# Designing a nanobody against the strand surface of a DUF2283 protein

The surface covered by the nanobody was a stretch of β-strands and adjoining loops on a bacterial DUF2283 domain-containing protein. It combined aromatic and aliphatic side chains with numerous acidic ones. All structures and binding effects described here were inferred by computation, and none was observed experimentally.

Target sequence: MNVRYDKEGDILYILSSEGPVKDTVEVGEDVFLEIGENNEIVGIEIWQARKNVFIELIRYIEDIKNSVEHKIAG

Starting nanobody sequence: QVQLVESGGGLVQTGDSLRLSCAASGRTSNINKMGWFRQAPGKERELVAAIILSTGKAYYADFAKGRFTISRDNAKNMLYLRMSSLKPEDTAVYYCAALTGGGFLSSADDYAYWGQGTQVTVSS

Folding the sequences together gives this model.
Amino acid sequence: MNVRYDKEGDILYILSSEGPVKDTVEVGEDVFLEIGENNEIVGIEIWQARKNVFIELIRYIEDIKNSVEHKIAG
Amino acid sequence: QVQLVESGGGLVQTGDSLRLSCAASGRTSNINKMGWFRQAPGKERELVAAIILSTGKAYYADFAKGRFTISRDNAKNMLYLRMSSLKPEDTAVYYCAALTGGGFLSSADDYAYWGQGTQVTVSS
């Protein structure tokens, strides 16, 4: 499984297999599935990744950091 | 086994509009994304706009937003780029490209098929 990020376009691409793409479908706002010949998921494309992915990741990291600081201080 | 042929380039003046066309032929059923790229002398090829053929959802480079419109006609296997408010810095060879596998619509290296290019020259 390969994860690629286009900084200029702010697009996150998660490639799960190599092969022809039969169809691309929008499954949520700015979220697309790439479907292979056997209806397998070939890839997932997430546009506006800073908004849609990275904000939640940053929140999770801050939660971990706060938990560690509280434990150490107390 | 996909052939792409661009047309519509030419010499125009600042502020003019142009429409580029790209005819796709051959084994077009596997194409899931198409795009327009451009290359000025001494520069690397850069994305102008790309489109997901099944959904019509389009992506634009920042310099193209508000001035350029990509569209497609799936029945005719045609891709279009309408360029308005043209500037001298838009002078380049414009290429049509097709992506048949997984990959970024913004990454030239992911596109498997390319046209020969059409020259657009914008004079002041």
């Amino acid at each position: 499984m390969n994860v690629r990020y286009d900084k200029e376009g702010d697009i996150l691409y998660i490639l799960s297999s190599e092969g022809p793409v039969k169809d691309t479908v929008e499954v949520g706002e700015d979220v697309f599935l790439e479907i292979g010949e056997n209806n397998e998921i070939v890839g997932i494309e997430i546009w506006q990744a800073r908004k849609n992915v990275f904000i939640e990741l940053i929140r999770y990291i801050e939660d971990i950091k706060n938990s560690v600081e509280h434990k150490i201080a107390g | 086994q996909v052939q792409l042929v661009e047309s519509g380039g030419g010499l125009v003046q600042t502020g003019d509009s142009l429409r580029l066309s790209c005819a796709a032929s051959g084994r077009t059923s596997n194409i899931n994304k198409m795009g327009w790229f451009r290359q000025a002398p001494g520069k690397e090829r850069e994305l102008v706009a790309a489109i997901i053929l099944s959904t019509g959802k389009a992506y634009y480079a920042d310099f193209a937003k508000g001035r350029f419109t990509i569209s497609r006609d799936n029945a005719k296997n045609m891709l279009y780029l309408r360029m308005s408010s043209l500037k001298p810095e838009d002078t380049a060879v414009y290429y049509c490209a097709a992506l048949t596998g997984g990959g970024f619509l913004s990454s030239a290296d992911d596109y498997a098929y390319w046209g020969q290019g059409t020259q657009v020259t914008v004079s002041s």

Residues are numbered sequentially along each chain rather than by an antibody convention. Each trial edited the best design so far, called the template, and was compared with it. Initially, the nanobody's CDR1 lay against target Val21, Glu34 and Glu45, its CDR2 covered Thr24, Phe32 and Trp47, and its CDR3 reached Arg4, Asp6, Ile11 and Tyr13.

## CDR1 beside target Val21

The first trial, N32F in CDR1, was predicted to weaken binding. The nanobody's Asn32 had rested against target Val21, whereas the phenylalanine variant could not be placed reliably. A large, wholly nonpolar ring may have suited this partly polar site poorly.

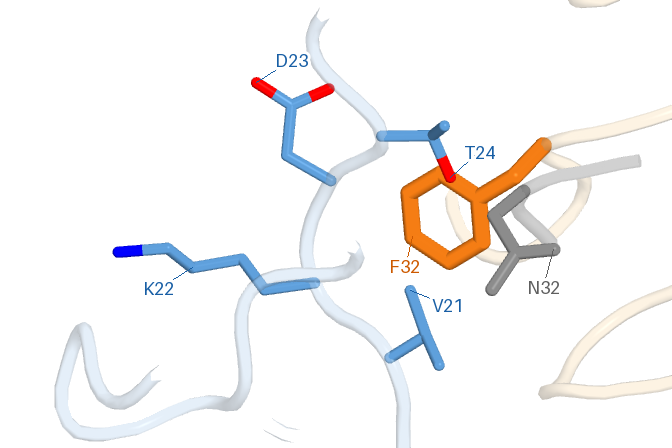
The N32F edit near target Val21, Lys22, Asp23 and Thr24, with the old side chain in gray, the new one in orange and target residues in blue. The close-ups each come from a single predicted structure, whose polar contacts are dashed; the discussion ignores those that don't recur across predictions.

## CDR3 and the edge of CDR2

D110S in CDR3 left predicted affinity essentially unchanged. Serine gave up the salt bridge to target Arg4 and found no lasting partner. Elsewhere, contacts with target Glu26, Tyr13 and Ile11 were lost, while hydrogen bonds formed to Glu34 and the backbones of Glu8 and Val21, possibly in compensation.

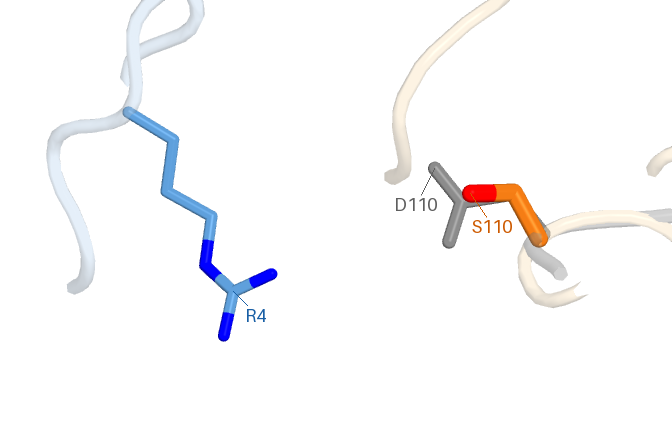
The D110S edit beside target Arg4.

G101E, also in CDR3, ranked level with the template. Glycine had only grazed target Val21 and Glu34. The glutamate variant's pose was uncertain, so this was weak evidence that the site accepted a charge.

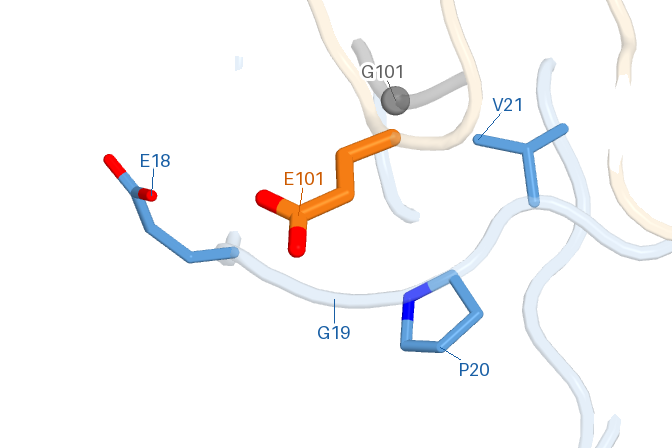
The G101E edit near target Glu18, Gly19, Pro20 and Val21.

With L105E in CDR3, predicted binding hardly moved. Leucine had packed against target Ile11 and Trp47; glutamate kept the Trp47 contact but brought its negative charge close to Glu45. These contacts did not explain why the edit was tolerated.

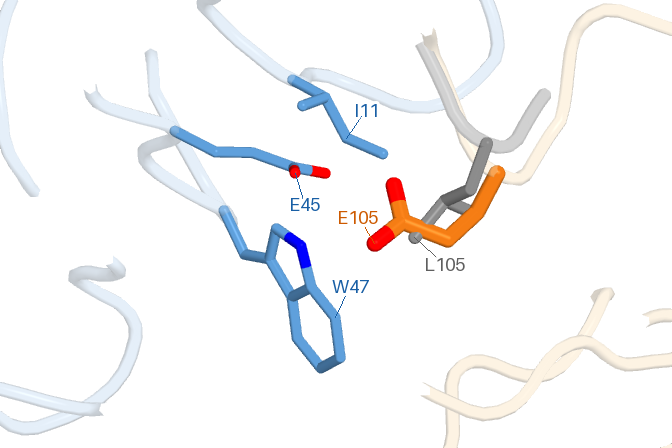
The L105E edit among target Ile11, Glu45 and Trp47.

The CDR3 edit G102A was likewise neutral for predicted affinity. Glycine had brushed target Tyr13, Gly19, Val21 and Glu34, and alanine settled against Tyr13. A methyl group apparently fitted there but added little.

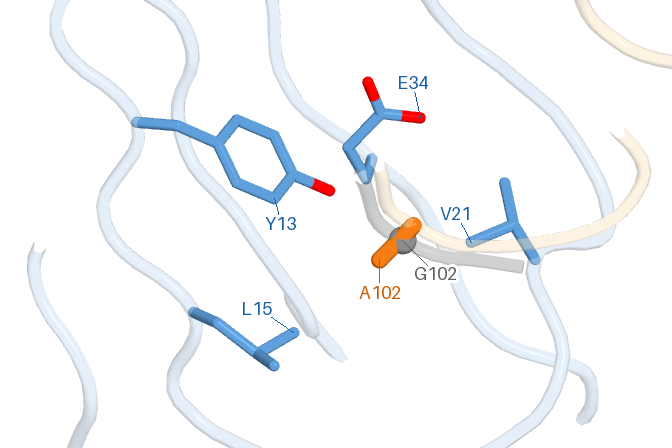
The G102A edit with target Tyr13, Leu15, Val21 and Glu34.

Combining S54G in CDR2 with S106T in CDR3 made no appreciable difference to the ranking. Glycine lost the serine's hydrogen bond to the backbone of target Thr24, while threonine preserved the one to Asp6. The Thr24 backbone bond therefore seemed dispensable, at least in this combination.

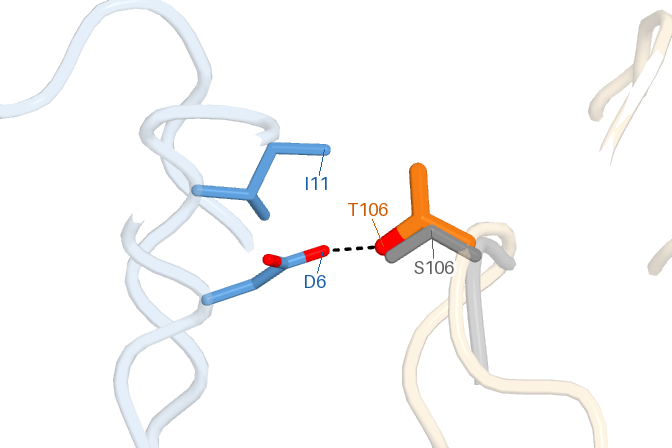
The S106T edit beside target Asp6 and Ile11.

A108E in CDR3 gave a comparable predicted binder. Alanine had made no persistent contact with the target, which may explain the indifference, although the variant's pose was unreliable. The starting design remained the template.

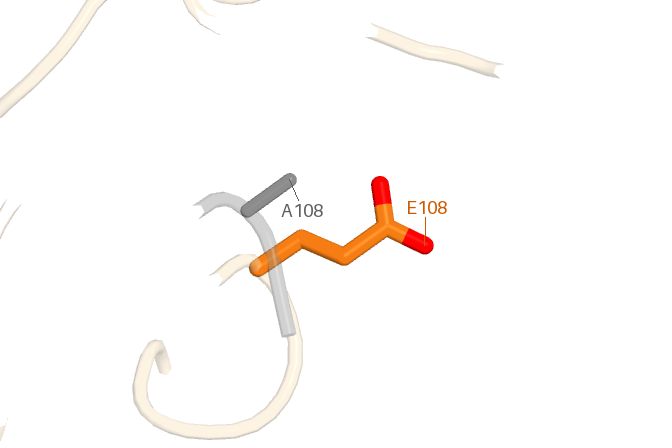
The A108E edit, with no target residue near enough to be drawn.

## CDR1 and CDR3 around target Glu34 and Glu45

Together, N32H and L105I were predicted to strengthen binding greatly. Histidine retained the asparagine's contact with target Val21, packed against Glu34 and hydrogen-bonded to Thr24. Unlike phenylalanine, its ring carries polar nitrogens, which plausibly suited these mixed surroundings. Isoleucine exchanged the leucine's Ile11 contact for packing on Glu45, kept Trp47, and hydrogen-bonded to Glu45 through its own backbone.

The nanobody's Asn30 also came to rest on target Pro20, and its Thr100 formed a backbone-to-backbone hydrogen bond with Val21. This trial alone could not divide the credit between the edits, and both entered the template.

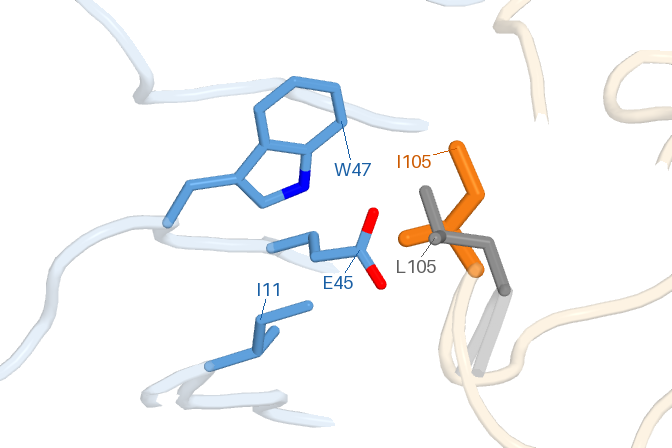
The L105I edit among target Ile11, Glu45 and Trp47.

## CDR2 over target Glu26 and Phe32

Predicted affinity fell sharply with K57P. The lysine had formed salt bridges with target Glu26 and Asp30 while lying against Phe32 and Trp47. Proline offers neither the charge nor the reach and also constrains the backbone, any of which could explain why no dependable pose emerged.

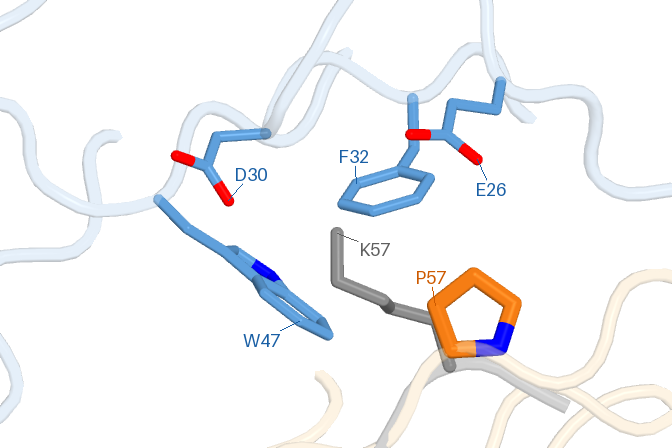
The K57P edit near target Glu26, Asp30, Phe32 and Trp47.

T55V produced a better predicted binder and was carried forward. Threonine had made only glancing contact with target Thr24, Glu26 and Phe32, whereas valine packed against Val25 and Glu26. Replacing a hydroxyl with a methyl group preserved the branched shape and probably favored closer nonpolar contact.

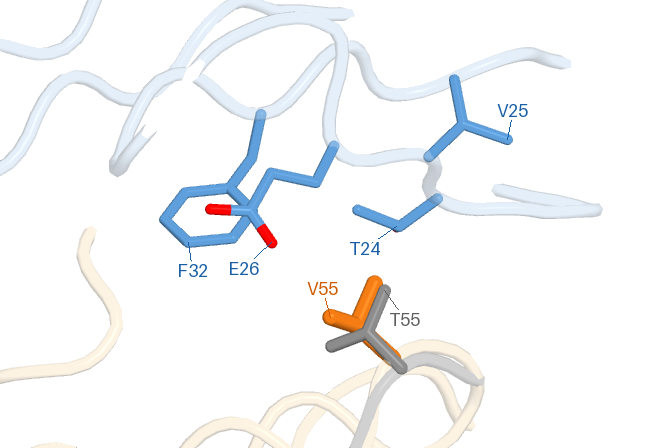
The T55V edit with target Thr24, Val25, Glu26 and Phe32.

## CDR3 between target Arg4 and Trp47

G103E ranked far lower than the template. The glycine backbone had hydrogen-bonded to target Tyr13; glutamate formed a salt bridge with Arg4 instead. Meanwhile, the nanobody's Asn30 lost its contact with Pro20 and a hydrogen bond it had acquired to Glu37, and His32 lost its packing on Glu34. The new charge pair seemed to come at the cost of unseating CDR1.

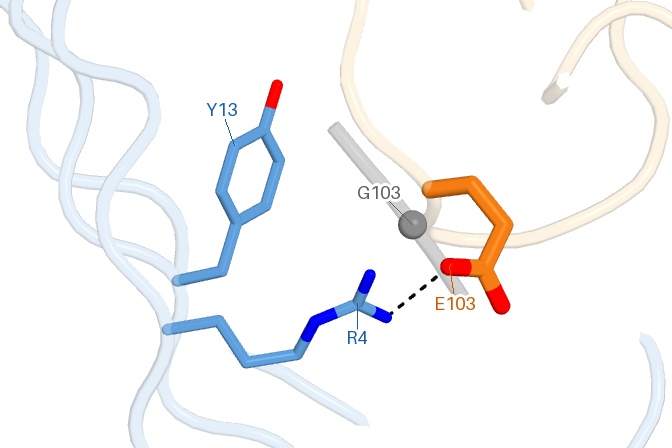
The G103E edit beside target Arg4 and Tyr13.

The reversion I105L was predicted to weaken binding. Leucine still touched target Trp47 but lost both the packing and the backbone hydrogen bond with Glu45. This isolated a contribution from isoleucine to the earlier paired gain, perhaps because branching nearer the backbone positioned the loop better.

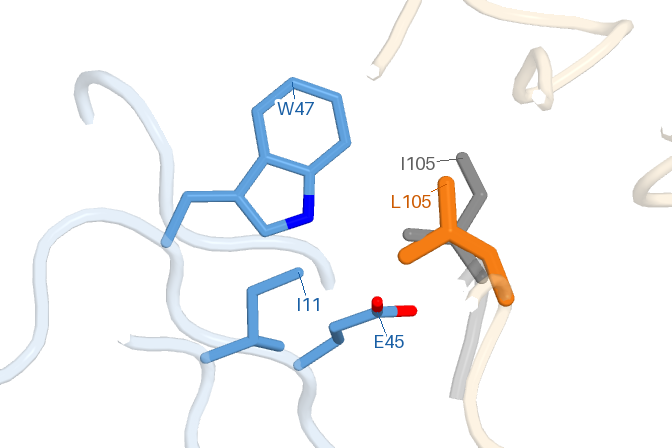
The I105L edit among target Ile11, Glu45 and Trp47.

Tried alone, S106T ranked about the same as the template and was not retained. Either hydroxyl side chain hydrogen-bonded to target Asp6, and the extra methyl group brought no evident advantage.

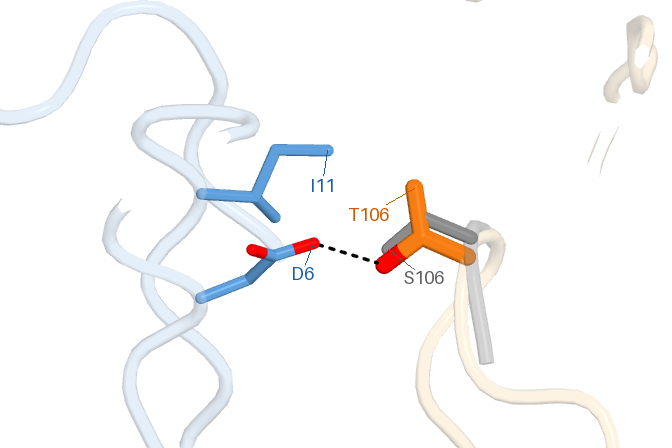
The S106T edit next to target Asp6 and Ile11.

## CDR1 facing the acidic residues

The pair N30E and K33L gave a much poorer predicted binder. Asn30 had touched target Pro20 and hydrogen-bonded to Glu37, while Lys33 had formed salt bridges with Glu34 and Glu45. The edits introduced an acid near Glu37 and removed a complementary positive charge. Either could have been responsible, and the variant had no trustworthy pose to distinguish them.

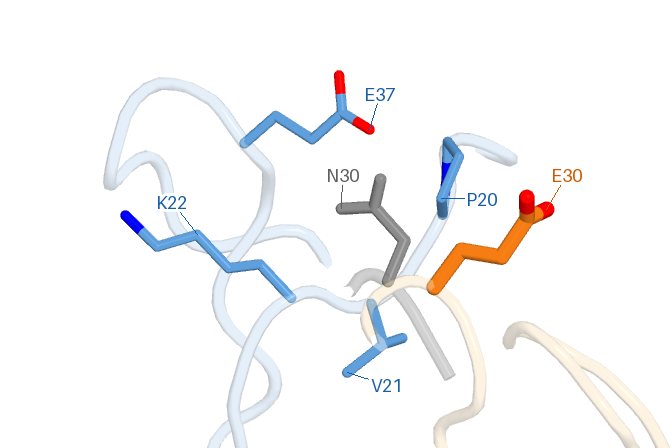
The N30E edit near target Pro20, Val21, Lys22 and Glu37.

## CDR3 against the aromatic residues

I105A lowered predicted affinity steeply. Alanine scarcely reached target Glu45, losing the isoleucine's packing there and on Trp47, along with the backbone hydrogen bond. Leucine and glutamate had both reached Trp47, suggesting that alanine was simply too short.

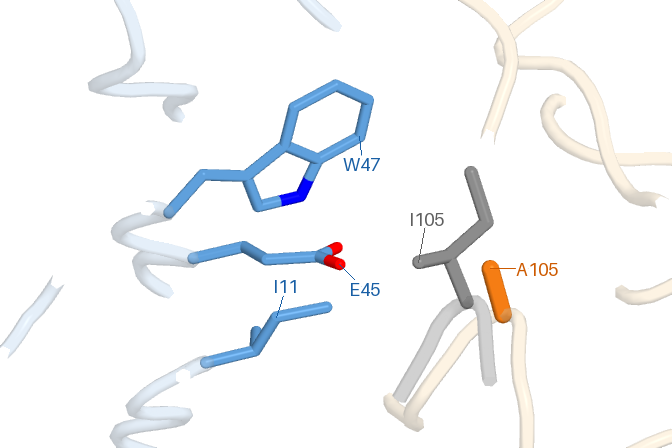
The I105A edit with target Ile11, Glu45 and Trp47.

F104M raised predicted affinity substantially and joined the template. Phenylalanine had spread across target Arg4, Tyr5, Asp6, Ile11 and Tyr13, whereas methionine kept only Asp6, Ile11 and Tyr13. A flexible chain may have fitted more comfortably than a rigid ring, though the contacts alone did not account for the gain.

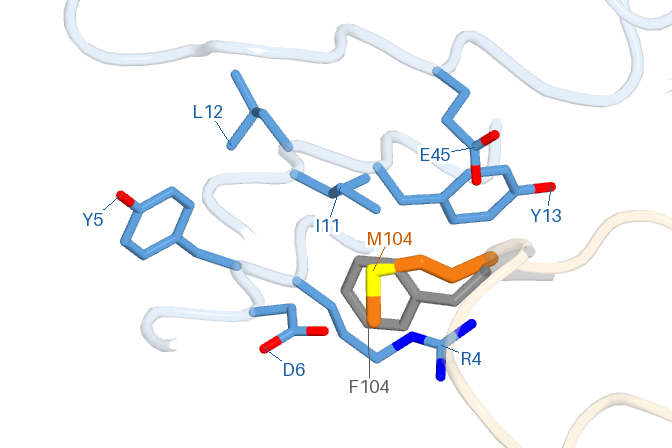
The F104M edit with surrounding target residues including Arg4, Asp6, Ile11 and Tyr13.

## CDR1 beside target Pro20

N30L had little effect on predicted binding and was not adopted. Asparagine had packed on target Pro20 and hydrogen-bonded to Glu37 and, by this stage, the Val21 backbone. Leucine merely skimmed Pro20 and Val21, suggesting that those interactions contributed little overall.

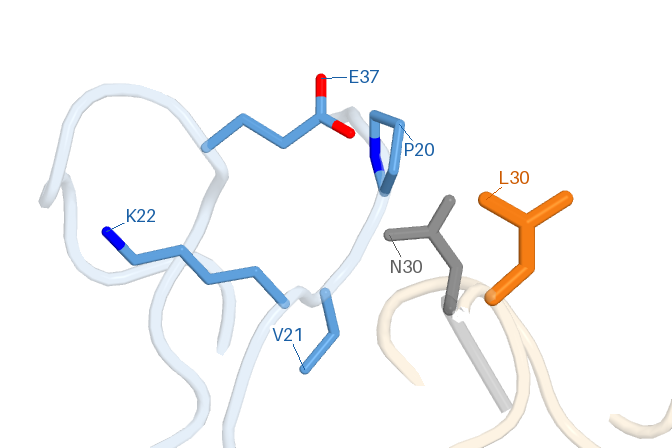
The N30L edit near target Pro20, Val21, Lys22 and Glu37.

## The complex as a whole

The best design carried N32H, T55V, F104M and L105I. It ranked far higher than the starting nanobody, and its interface was predicted with confidence.

Final nanobody sequence: QVQLVESGGGLVQTGDSLRLSCAASGRTSNIHKMGWFRQAPGKERELVAAIILSVGKAYYADFAKGRFTISRDNAKNMLYLRMSSLKPEDTAVYYCAALTGGGMISSADDYAYWGQGTQVTVSS

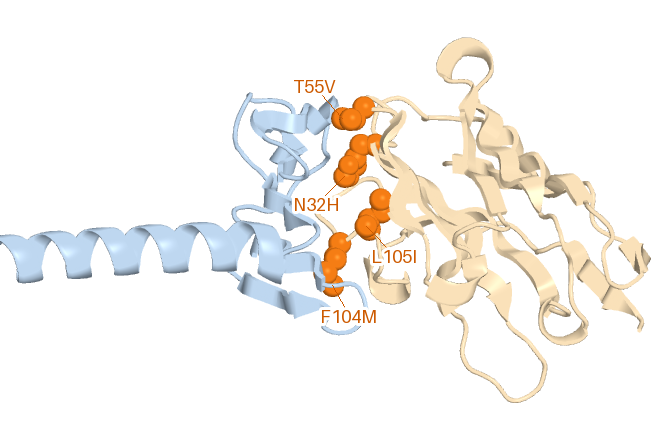
The final complex, with the target in pale blue, the nanobody in pale orange and side chains that differ from the start as orange spheres.

## What the target asks of a binder

In the nanobody's CDR3, the predictions favored a small, flexible Gly103 by target Tyr13, a pliable hydrophobic Met104 over Ile11 and Tyr13, and a β-branched Ile105 against Glu45 and Trp47. In CDR2, they favored nonpolar Val55 beside target Val25 and a long, positive Lys57 reaching Glu26 and Asp30. The nanobody's Ile52 and Tyr59 also covered Trp47 but were never varied. In CDR1, a polar ring at His32 and a positive Lys33 appeared to suit the region around target Glu34, although neither was tested in isolation on the templates that held both.

Nanobody positions 102, 106 and 110 tolerated modest changes, and position 30 accepted leucine. The predictions argued against phenylalanine at 32, proline at 57, glutamate at 103, alanine or leucine in place of Ile105, and making CDR1 more acidic while removing its lysine.